# Reshaping a nanobody against a DUF1737 protein

The target is a bacterial DUF1737 domain-containing protein: MNEKQRVYRFLTGVDDATFCHRVTEALSKGWELHGSPSYAYDAEARVMKCGQAVTKLVEPFEYSRDVVLGEL

The starting nanobody, numbered sequentially along its chain: QVQLQESGGGLVQAGGSLRLSCKASGIALSTVFSTWYRQAPGKERELVALISTLGVTYTVDSVKGRFTISRDNVQNTVYLEMNNLKPEDTAVYYCNAIDDDNDREYWGQGTQVTVSS

Co-folded model of the target and the binder:
């Protein structure tokens, strides 16, 4: 059995190349795409926003308020 | 407290050069996505260039070959080297940092670049 623990992040950002680069860099750090991307209008900011869930298997840890998910 | 401060803007003749600086305090720029955006009067803010946490750079086509983004981790500063400036480059330039690890985004106040013909 796999002893790893799964963690989750939902990356969001404006609809420009920065979002693509941020997702790609997450993939290069061992995160995996989870599900389809989201694309929605942010009426307050008046821009389109992208979303992409990613997950990663990491060594087991105790979840607490001090956890930084991006550093696992 | 995280702060980003741009400097290096000003008035320059077409064909000239400027170097913008974005000095950060409260966060190490090596840990964030750093981006230069610009906004001209009456236009939407647009991406100019980015540098990733790994040092990977991207520059939009309209400034490719003329603008270069770089980062100095010792000075904790991101630069935008702008060469062969054109009147259409006139805008307020903003430094942006995205800390995906902590779900935070930071903006500088902007620096004006004006390119006269």
């Amino acid at each position: 059995m796999n002893e790893k623990q799964r963690v989750y992040r939902f990356l969001t950002g404006v609809d420009d190349a920065t979002f693509c680069h941020r997702v790609t860099e997450a993939l290069s750090k061992g995160w995996e795409l989870h599900g389809s991307p989201s694309y929605a209008y942010d009426a307050e900011a008046r821009v389109m926003k992208c979303g992409q869930a990613v997950t990663k298997l990491v060594e087991p840890f105790e979840y607490s308020r001090d956890v930084v998910l991006g550093e696992l | 407290q995280v702060q980003l401060q741009e400097s290096g803007g000003g008035l320059v003749q077409a064909g000239g050069s400027l170097r913008l600086s974005c000095k950060a305090s409260g966060i190490a720029l090596s840990t964030v996505f750093s981006t230069w955006y610009r906004q001209a009067p009456g236009k939407e803010r647009e991406l100019v260039a980015l540098i990733s946490t790994l040092g990977v750079t991207y520059t939009v086509d309209s400034v490719k070959g003329r603008f270069t983004i770089s980062r100095d981790n010792v000075q904790n500063t991101v630069y935008l080297e702008m060469n062969n400036l054109k009147p259409e480059d006139t805008a307020v330039y903003y430094c942006n940092a995205i800390d995906d690890d902590n779900d935070r985004e930071y903006w500088g106040q902007g620096t004006q670049v004006t390119v006269s013909s």

All structures and binding effects here are computational predictions, not experimental measurements.

## CDR2 and the target helices

The first design combines S52N and L54F in CDR2 with D100N in CDR3. The binder's S52 and L54 hydrogen-bond to target E25, while D100 forms a salt bridge with target R22. Bottom line: poorer predicted binding. N52 and F54 still touch E25, but those hydrogen bonds and the salt bridge are gone. Any of these losses could contribute, and the starting sequence remains the baseline.

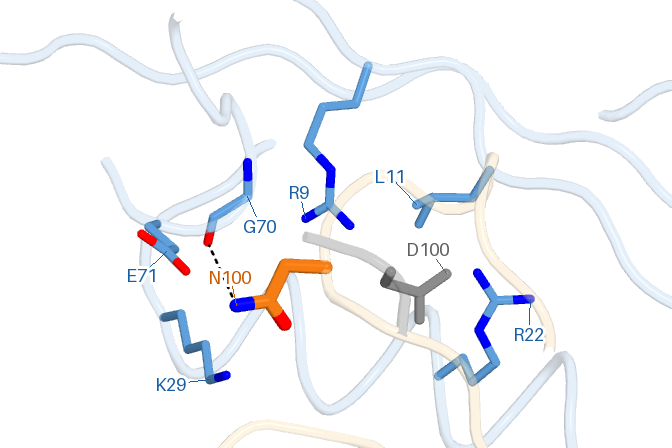
D100N near target R9, R22 and G70, with the old side chain gray, the new one orange and target residues blue. Throughout, dashed lines are the polar contacts of just the one model drawn; only those that persist from model to model count as bonds in the text.

Next come L50N, S52P and T53M. Binder L50 rests on target T18 and H21, S52 bonds to E25, and T53 bonds to both E25 and K29. Together, the replacements sharply decrease predicted affinity. No reliable bound arrangement emerges, so the new contacts are unknown. Removing two hydroxyls and a hydrophobic side chain may simply take away too much.

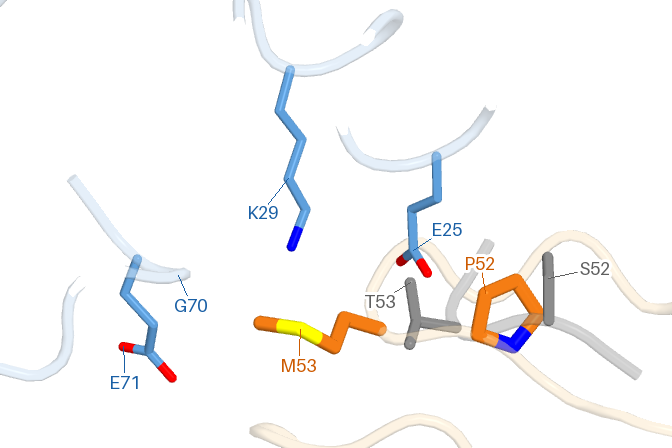
T53M and S52P with target E25 and K29.

Y58L replaces a CDR2 tyrosine that lies against target A17 and H21. Under this replacement, computed affinity goes down. Leucine keeps H21 but loses A17, and binder T53 loses its bond to target K29. The reduced contact may matter in this setting, and the tyrosine stays.

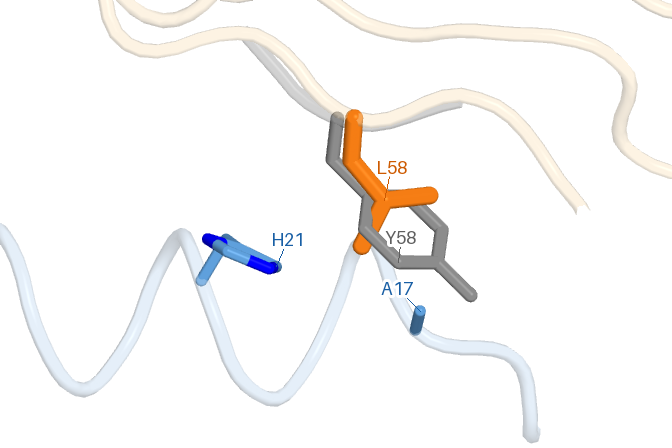
Y58L beside target A17 and H21.

## CDR3 and the target's tail

L50S changes the leucine over target T18 and H21, and D101L changes an aspartate that touches V68 and G70, close to the like-charged E71. The binder's modelled grip is greatly loosened. L101 contacts all three of those tail residues, but S50 only grazes T18. Lost packing at position 50 is the likelier cause, and the pair is dropped.

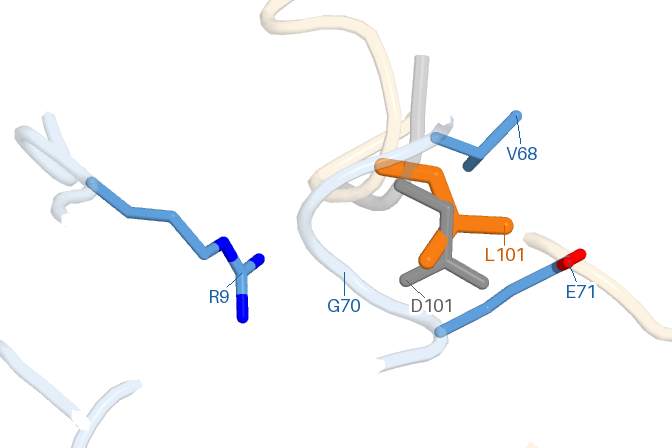
D101L with target V68, G70 and E71.

T35I enlarges a CDR1 residue that just reaches target T18. With it come D100N and D101I, neutralizing the aspartates beside target R22 and E71. Against the baseline, binding is predicted to be about the same. I35 settles against T18, N100 hydrogen-bonds to R22, and I101 makes a backbone bond with G70. These gains may be offset by the loss of the R22 salt bridge and of the bonds from binder S52 to E25 and T53 to K29. The baseline stands.

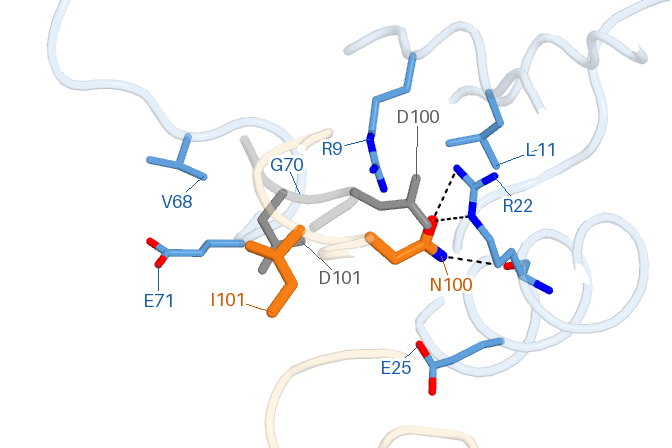
D101I and D100N near target R9, R22, G70 and E71.

The binder is next changed by D99S, at a CDR3 position with no lasting target contact. What follows is an enhancement in predicted binding. Serine makes no steady contact either, but its neighbors adjust: D100 trades target R22 for salt bridges with R9 and K29, and D101 gains a backbone hydrogen bond with G70. Removing one of several adjacent negative charges may let the loop settle differently. D99S joins the baseline.

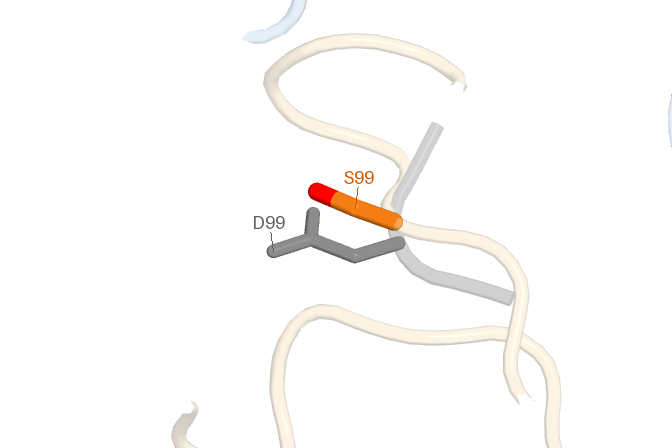
D99S, with no target residue close enough to draw.

L50F and D101L revisit the binder's leucine over target T18 and H21 and its aspartate beside V68, G70 and E71. The bottom line is improved predicted binding. F50 covers the same pair with a broader ring, while L101 keeps V68 and the G70 backbone bond without repelling E71. Both are carried forward. Their shares cannot be separated, though the contrast with the L50S and D101L pairing suggests that position 50 needs hydrophobic bulk.

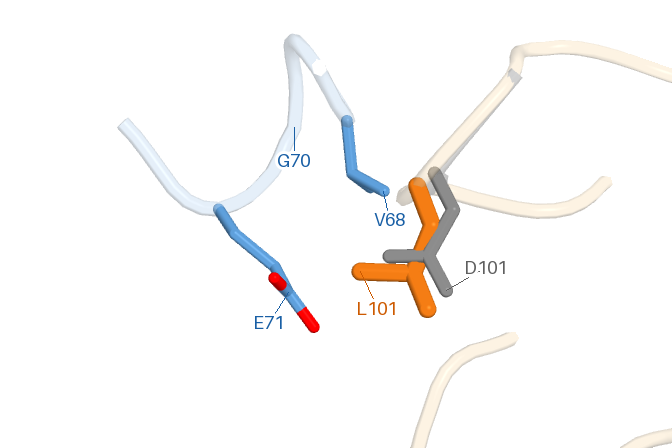
D101L alongside target V68, G70 and E71.

## Aromatic side chains and the surrounding loops

F33W enlarges the CDR1 ring resting on target H21 and R22, and L101K puts a positive charge on the residue beside V68 and G70. These replacements greatly decrease the binder's expected affinity. Yet W33 gains a hydrogen bond to target E25, and K101 a salt bridge with E71. Binder T53 loses its backbone bond to E25, so the larger ring may disturb CDR2, but the contacts do not fully explain the drop.

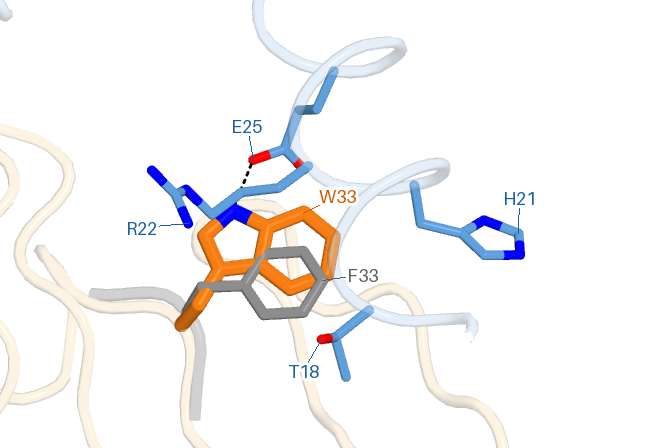
F33W among target H21, R22 and E25.

Y58F removes the hydroxyl from the binder tyrosine, which now touches target A17. Predicted affinity holds roughly steady. Phenylalanine keeps that contact, suggesting the hydroxyl adds little, and the baseline retains Y58.

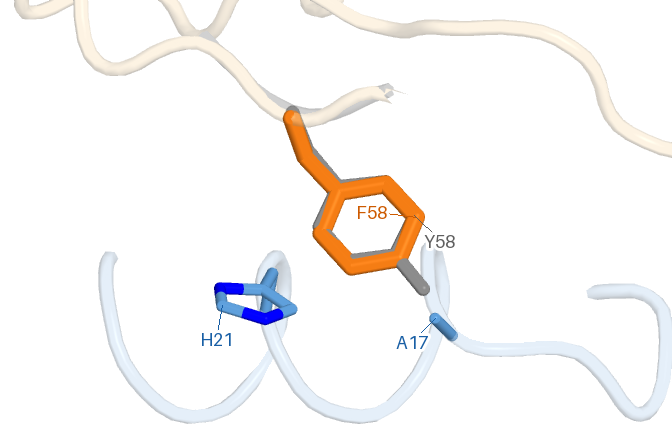
Y58F beside target A17 and H21.

F33V, Y58W and L101V alter the binder's contacts with target H21 and R22, with A17, and with V68 and G70, respectively. Its computed grip is much loosened. Neither V33 nor W58 keeps a steady contact, and V101 touches V68 but loses the G70 backbone bond. With all three sites giving something up, no single replacement can take the blame.

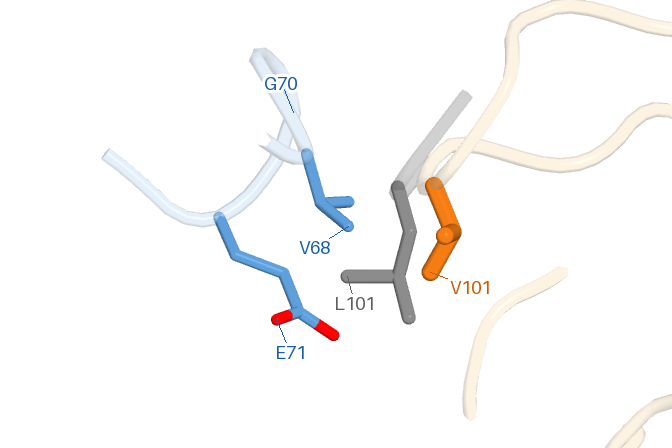
L101V with target V68, G70 and E71.

A28E adds a charge at a CDR1 position with no stable target contact. It is predicted to leave binding essentially unchanged from the baseline. The glutamate finds no partner either, which probably explains the indifference, and it is not adopted here.

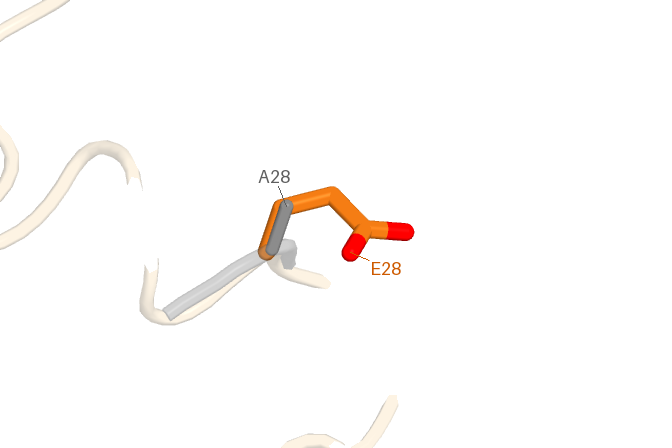
A28E, with no target residue in drawing range.

The binder is then changed by F33Y, at the ring over target H21 and R22, and L101F, beside V68 and G70. Predicted binding is impaired. Y33 hydrogen-bonds to target E25 but leaves H21, while F101 keeps the leucine's contacts and adds E71. As with tryptophan at position 33, a new bond to E25 brings no overall gain, although the accompanying replacement again clouds the cause.

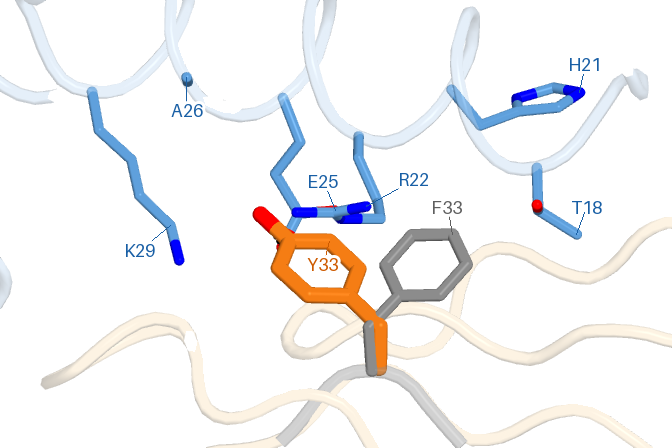
F33Y near target H21, R22 and E25.

F33G removes that same ring from target H21 and R22, while S52Y replaces the serine bonded to E25. Bottom line: far poorer predicted binding. G33 loses contact, Y52 bonds to H21 instead, and the nanobody shifts position, with its T53 also losing its bonds to E25. A ring at position 52 apparently cannot make up for what is removed.

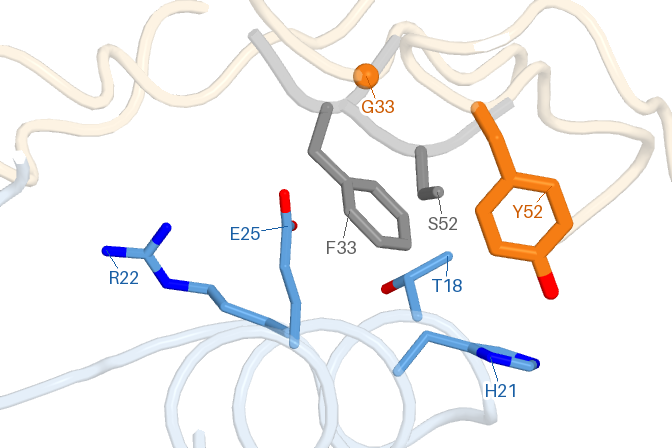
F33G and S52Y with target H21, R22 and E25.

A28E returns alongside Y58I and R104E. Binder Y58 touches target A17, while A28 and CDR3's R104 have no steady partners. The combination increases predicted affinity, and all three enter the baseline. I58 meets target H21 and binder F50 now reaches R22, but neither glutamate makes a lasting contact. A28E made little difference alone, which points toward the other two. Since leucine at 58 also touched H21 and fared worse, that contact alone does not explain the gain.

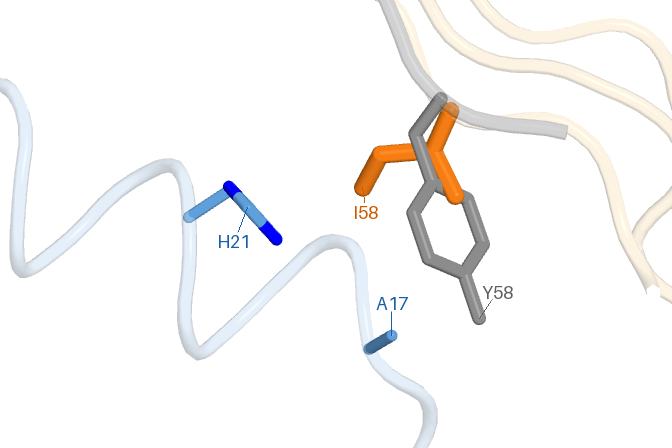
Y58I beside target A17 and H21.

## Around target E25 and R9

F50G, S52N and L101A replace the binder's ring over target T18, H21 and R22, its serine bonded to E25, and its leucine against V68 and E71. Under these replacements, modelled affinity goes down steeply. G50 loses contact, N52 only brushes E25, and A101 keeps just the backbone bond with G70. Stripping side chains from both the helix face and the tail probably leaves too little packing.

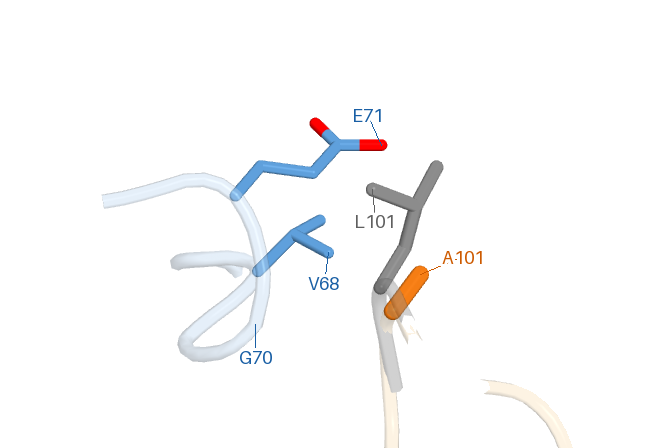
L101A with target V68, G70 and E71.

S52E alters the binder's hydrogen-bond partner for target E25, and D103Y replaces a CDR3 aspartate now salt-bridged to R9. The predicted grip is severely loosened, and the complex cannot be modelled reliably. A plausible reading is that glutamate repels E25 while tyrosine gives up the charge pairing with R9.

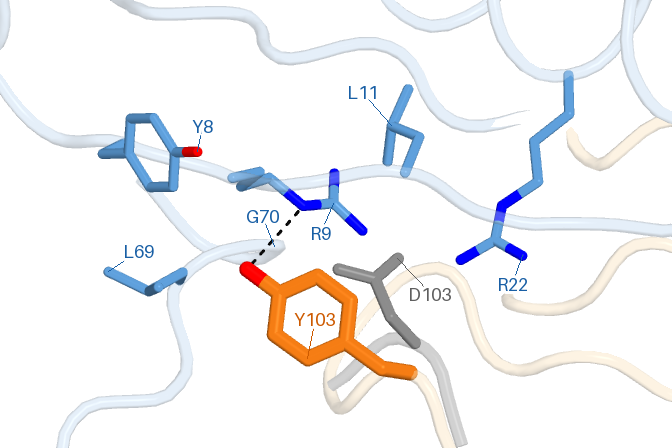
D103Y near target R9, L11 and R22.

S52R offers target E25 an opposite charge in place of the serine's hydrogen bond, and L54T shortens the leucine lying against E25 and K29. Compared with the baseline, this is predicted to be a much poorer binder. R52 forms no salt bridge, both new side chains merely skim the target, and binder T53 loses its backbone bond to E25. The site seems to need a close fit more than a complementary charge.

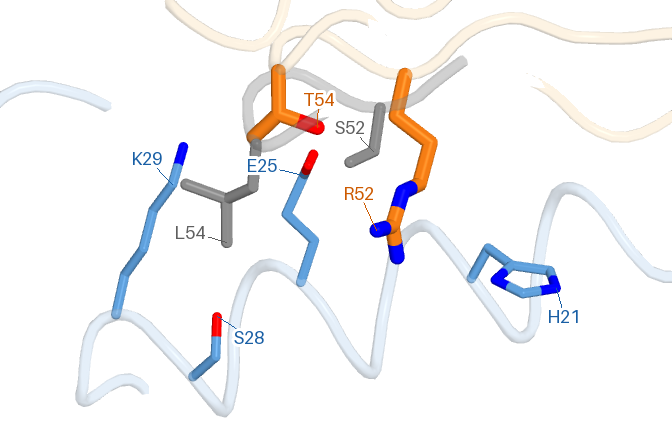
L54T and S52R near target H21, E25 and K29.

I58Y restores tyrosine at the binder position touching target H21. D100E lengthens the aspartate paired with R9 and K29, and L101R replaces the leuc­ine against V68 and E71. What follows is an impairment of computed binding. Y58 returns to A17 and R101 forms a salt bridge with E71, but E100 loses R9 entirely. The longer acid may not fit that site, and, as with lysine at 101, pairing with E71 does not rescue the design.

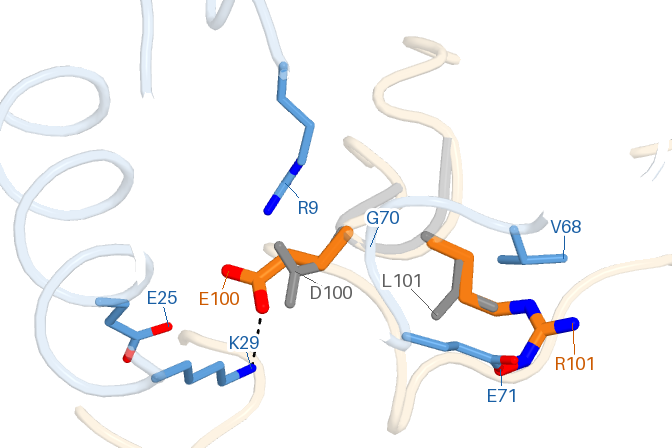
L101R and D100E among target R9, K29, V68 and E71.

T35H, V56T and I98Q introduce more polar side chains. Binder T35 lightly touches target T18, CDR2's V56 grazes H21, and CDR3's I98 rests on R22. The bottom line is far poorer predicted binding. H35 hydrogen-bonds to T18 and Q98 stays against R22, but T56 has no steady contact, and binder F50 and L54 lose R22 and K29, respectively. The polar groups may disrupt nearby packing, so the baseline is kept.

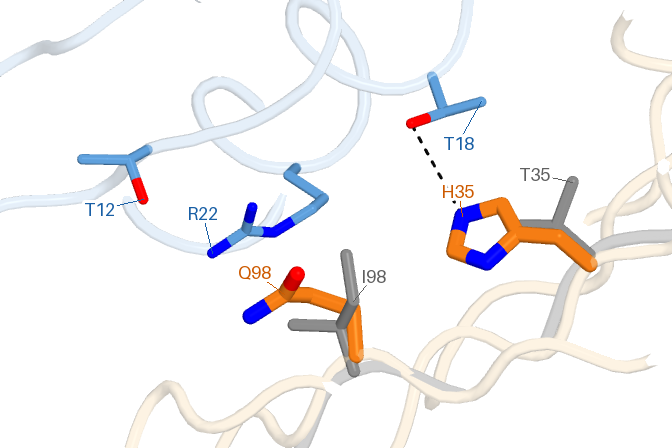
I98Q and T35H with target T18 and R22.

## What this target wants

The best design carries A28E, L50F, Y58I, D99S, D101L and R104E. It is predicted to bind far better than the start, with a confidently modelled interface.

Its sequence is: QVQLQESGGGLVQAGGSLRLSCKASGIELSTVFSTWYRQAPGKERELVAFISTLGVTITVDSVKGRFTISRDNVQNTVYLEMNNLKPEDTAVYYCNAISDLNDEEYWGQGTQVTVSS

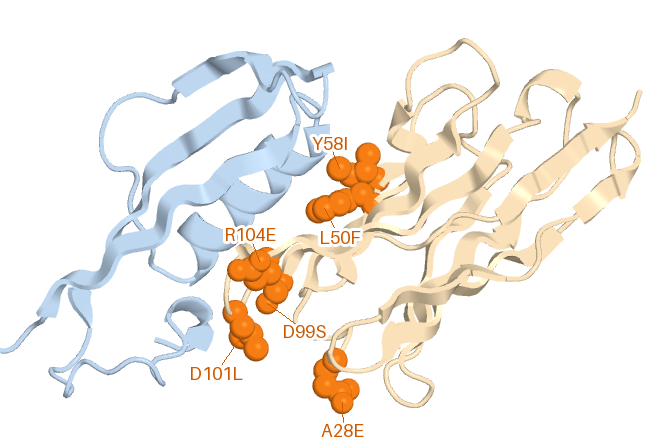
The whole final complex, with the target pale blue, the binder pale orange and side chains that differ from the start as orange spheres.

The predictions favor hydrophobic cover over target T18, H21, R22 and E25, supplied by phenylalanines at binder positions 33 and 50 and supported by L47, L54, I58 and I98. They favor small hydroxyl side chains at 52 and 53 for hydrogen bonds to target E25 and K29. At the edge, framework Y37 bonds to target D16.

In CDR3, the favored pattern is serine at 99, aspartates at 100 and 103 facing target R9, with D100 also reaching K29, and leucine at 101 against the target's tail, its backbone bonded to G70.

The predictions argue against shrinking positions 33 or 50, enlarging or charging position 52, and trading established packing for an extra hydrogen bond or salt bridge. Most of that evidence comes from combined replacements, so it supports the overall pattern more firmly than any single residue choice.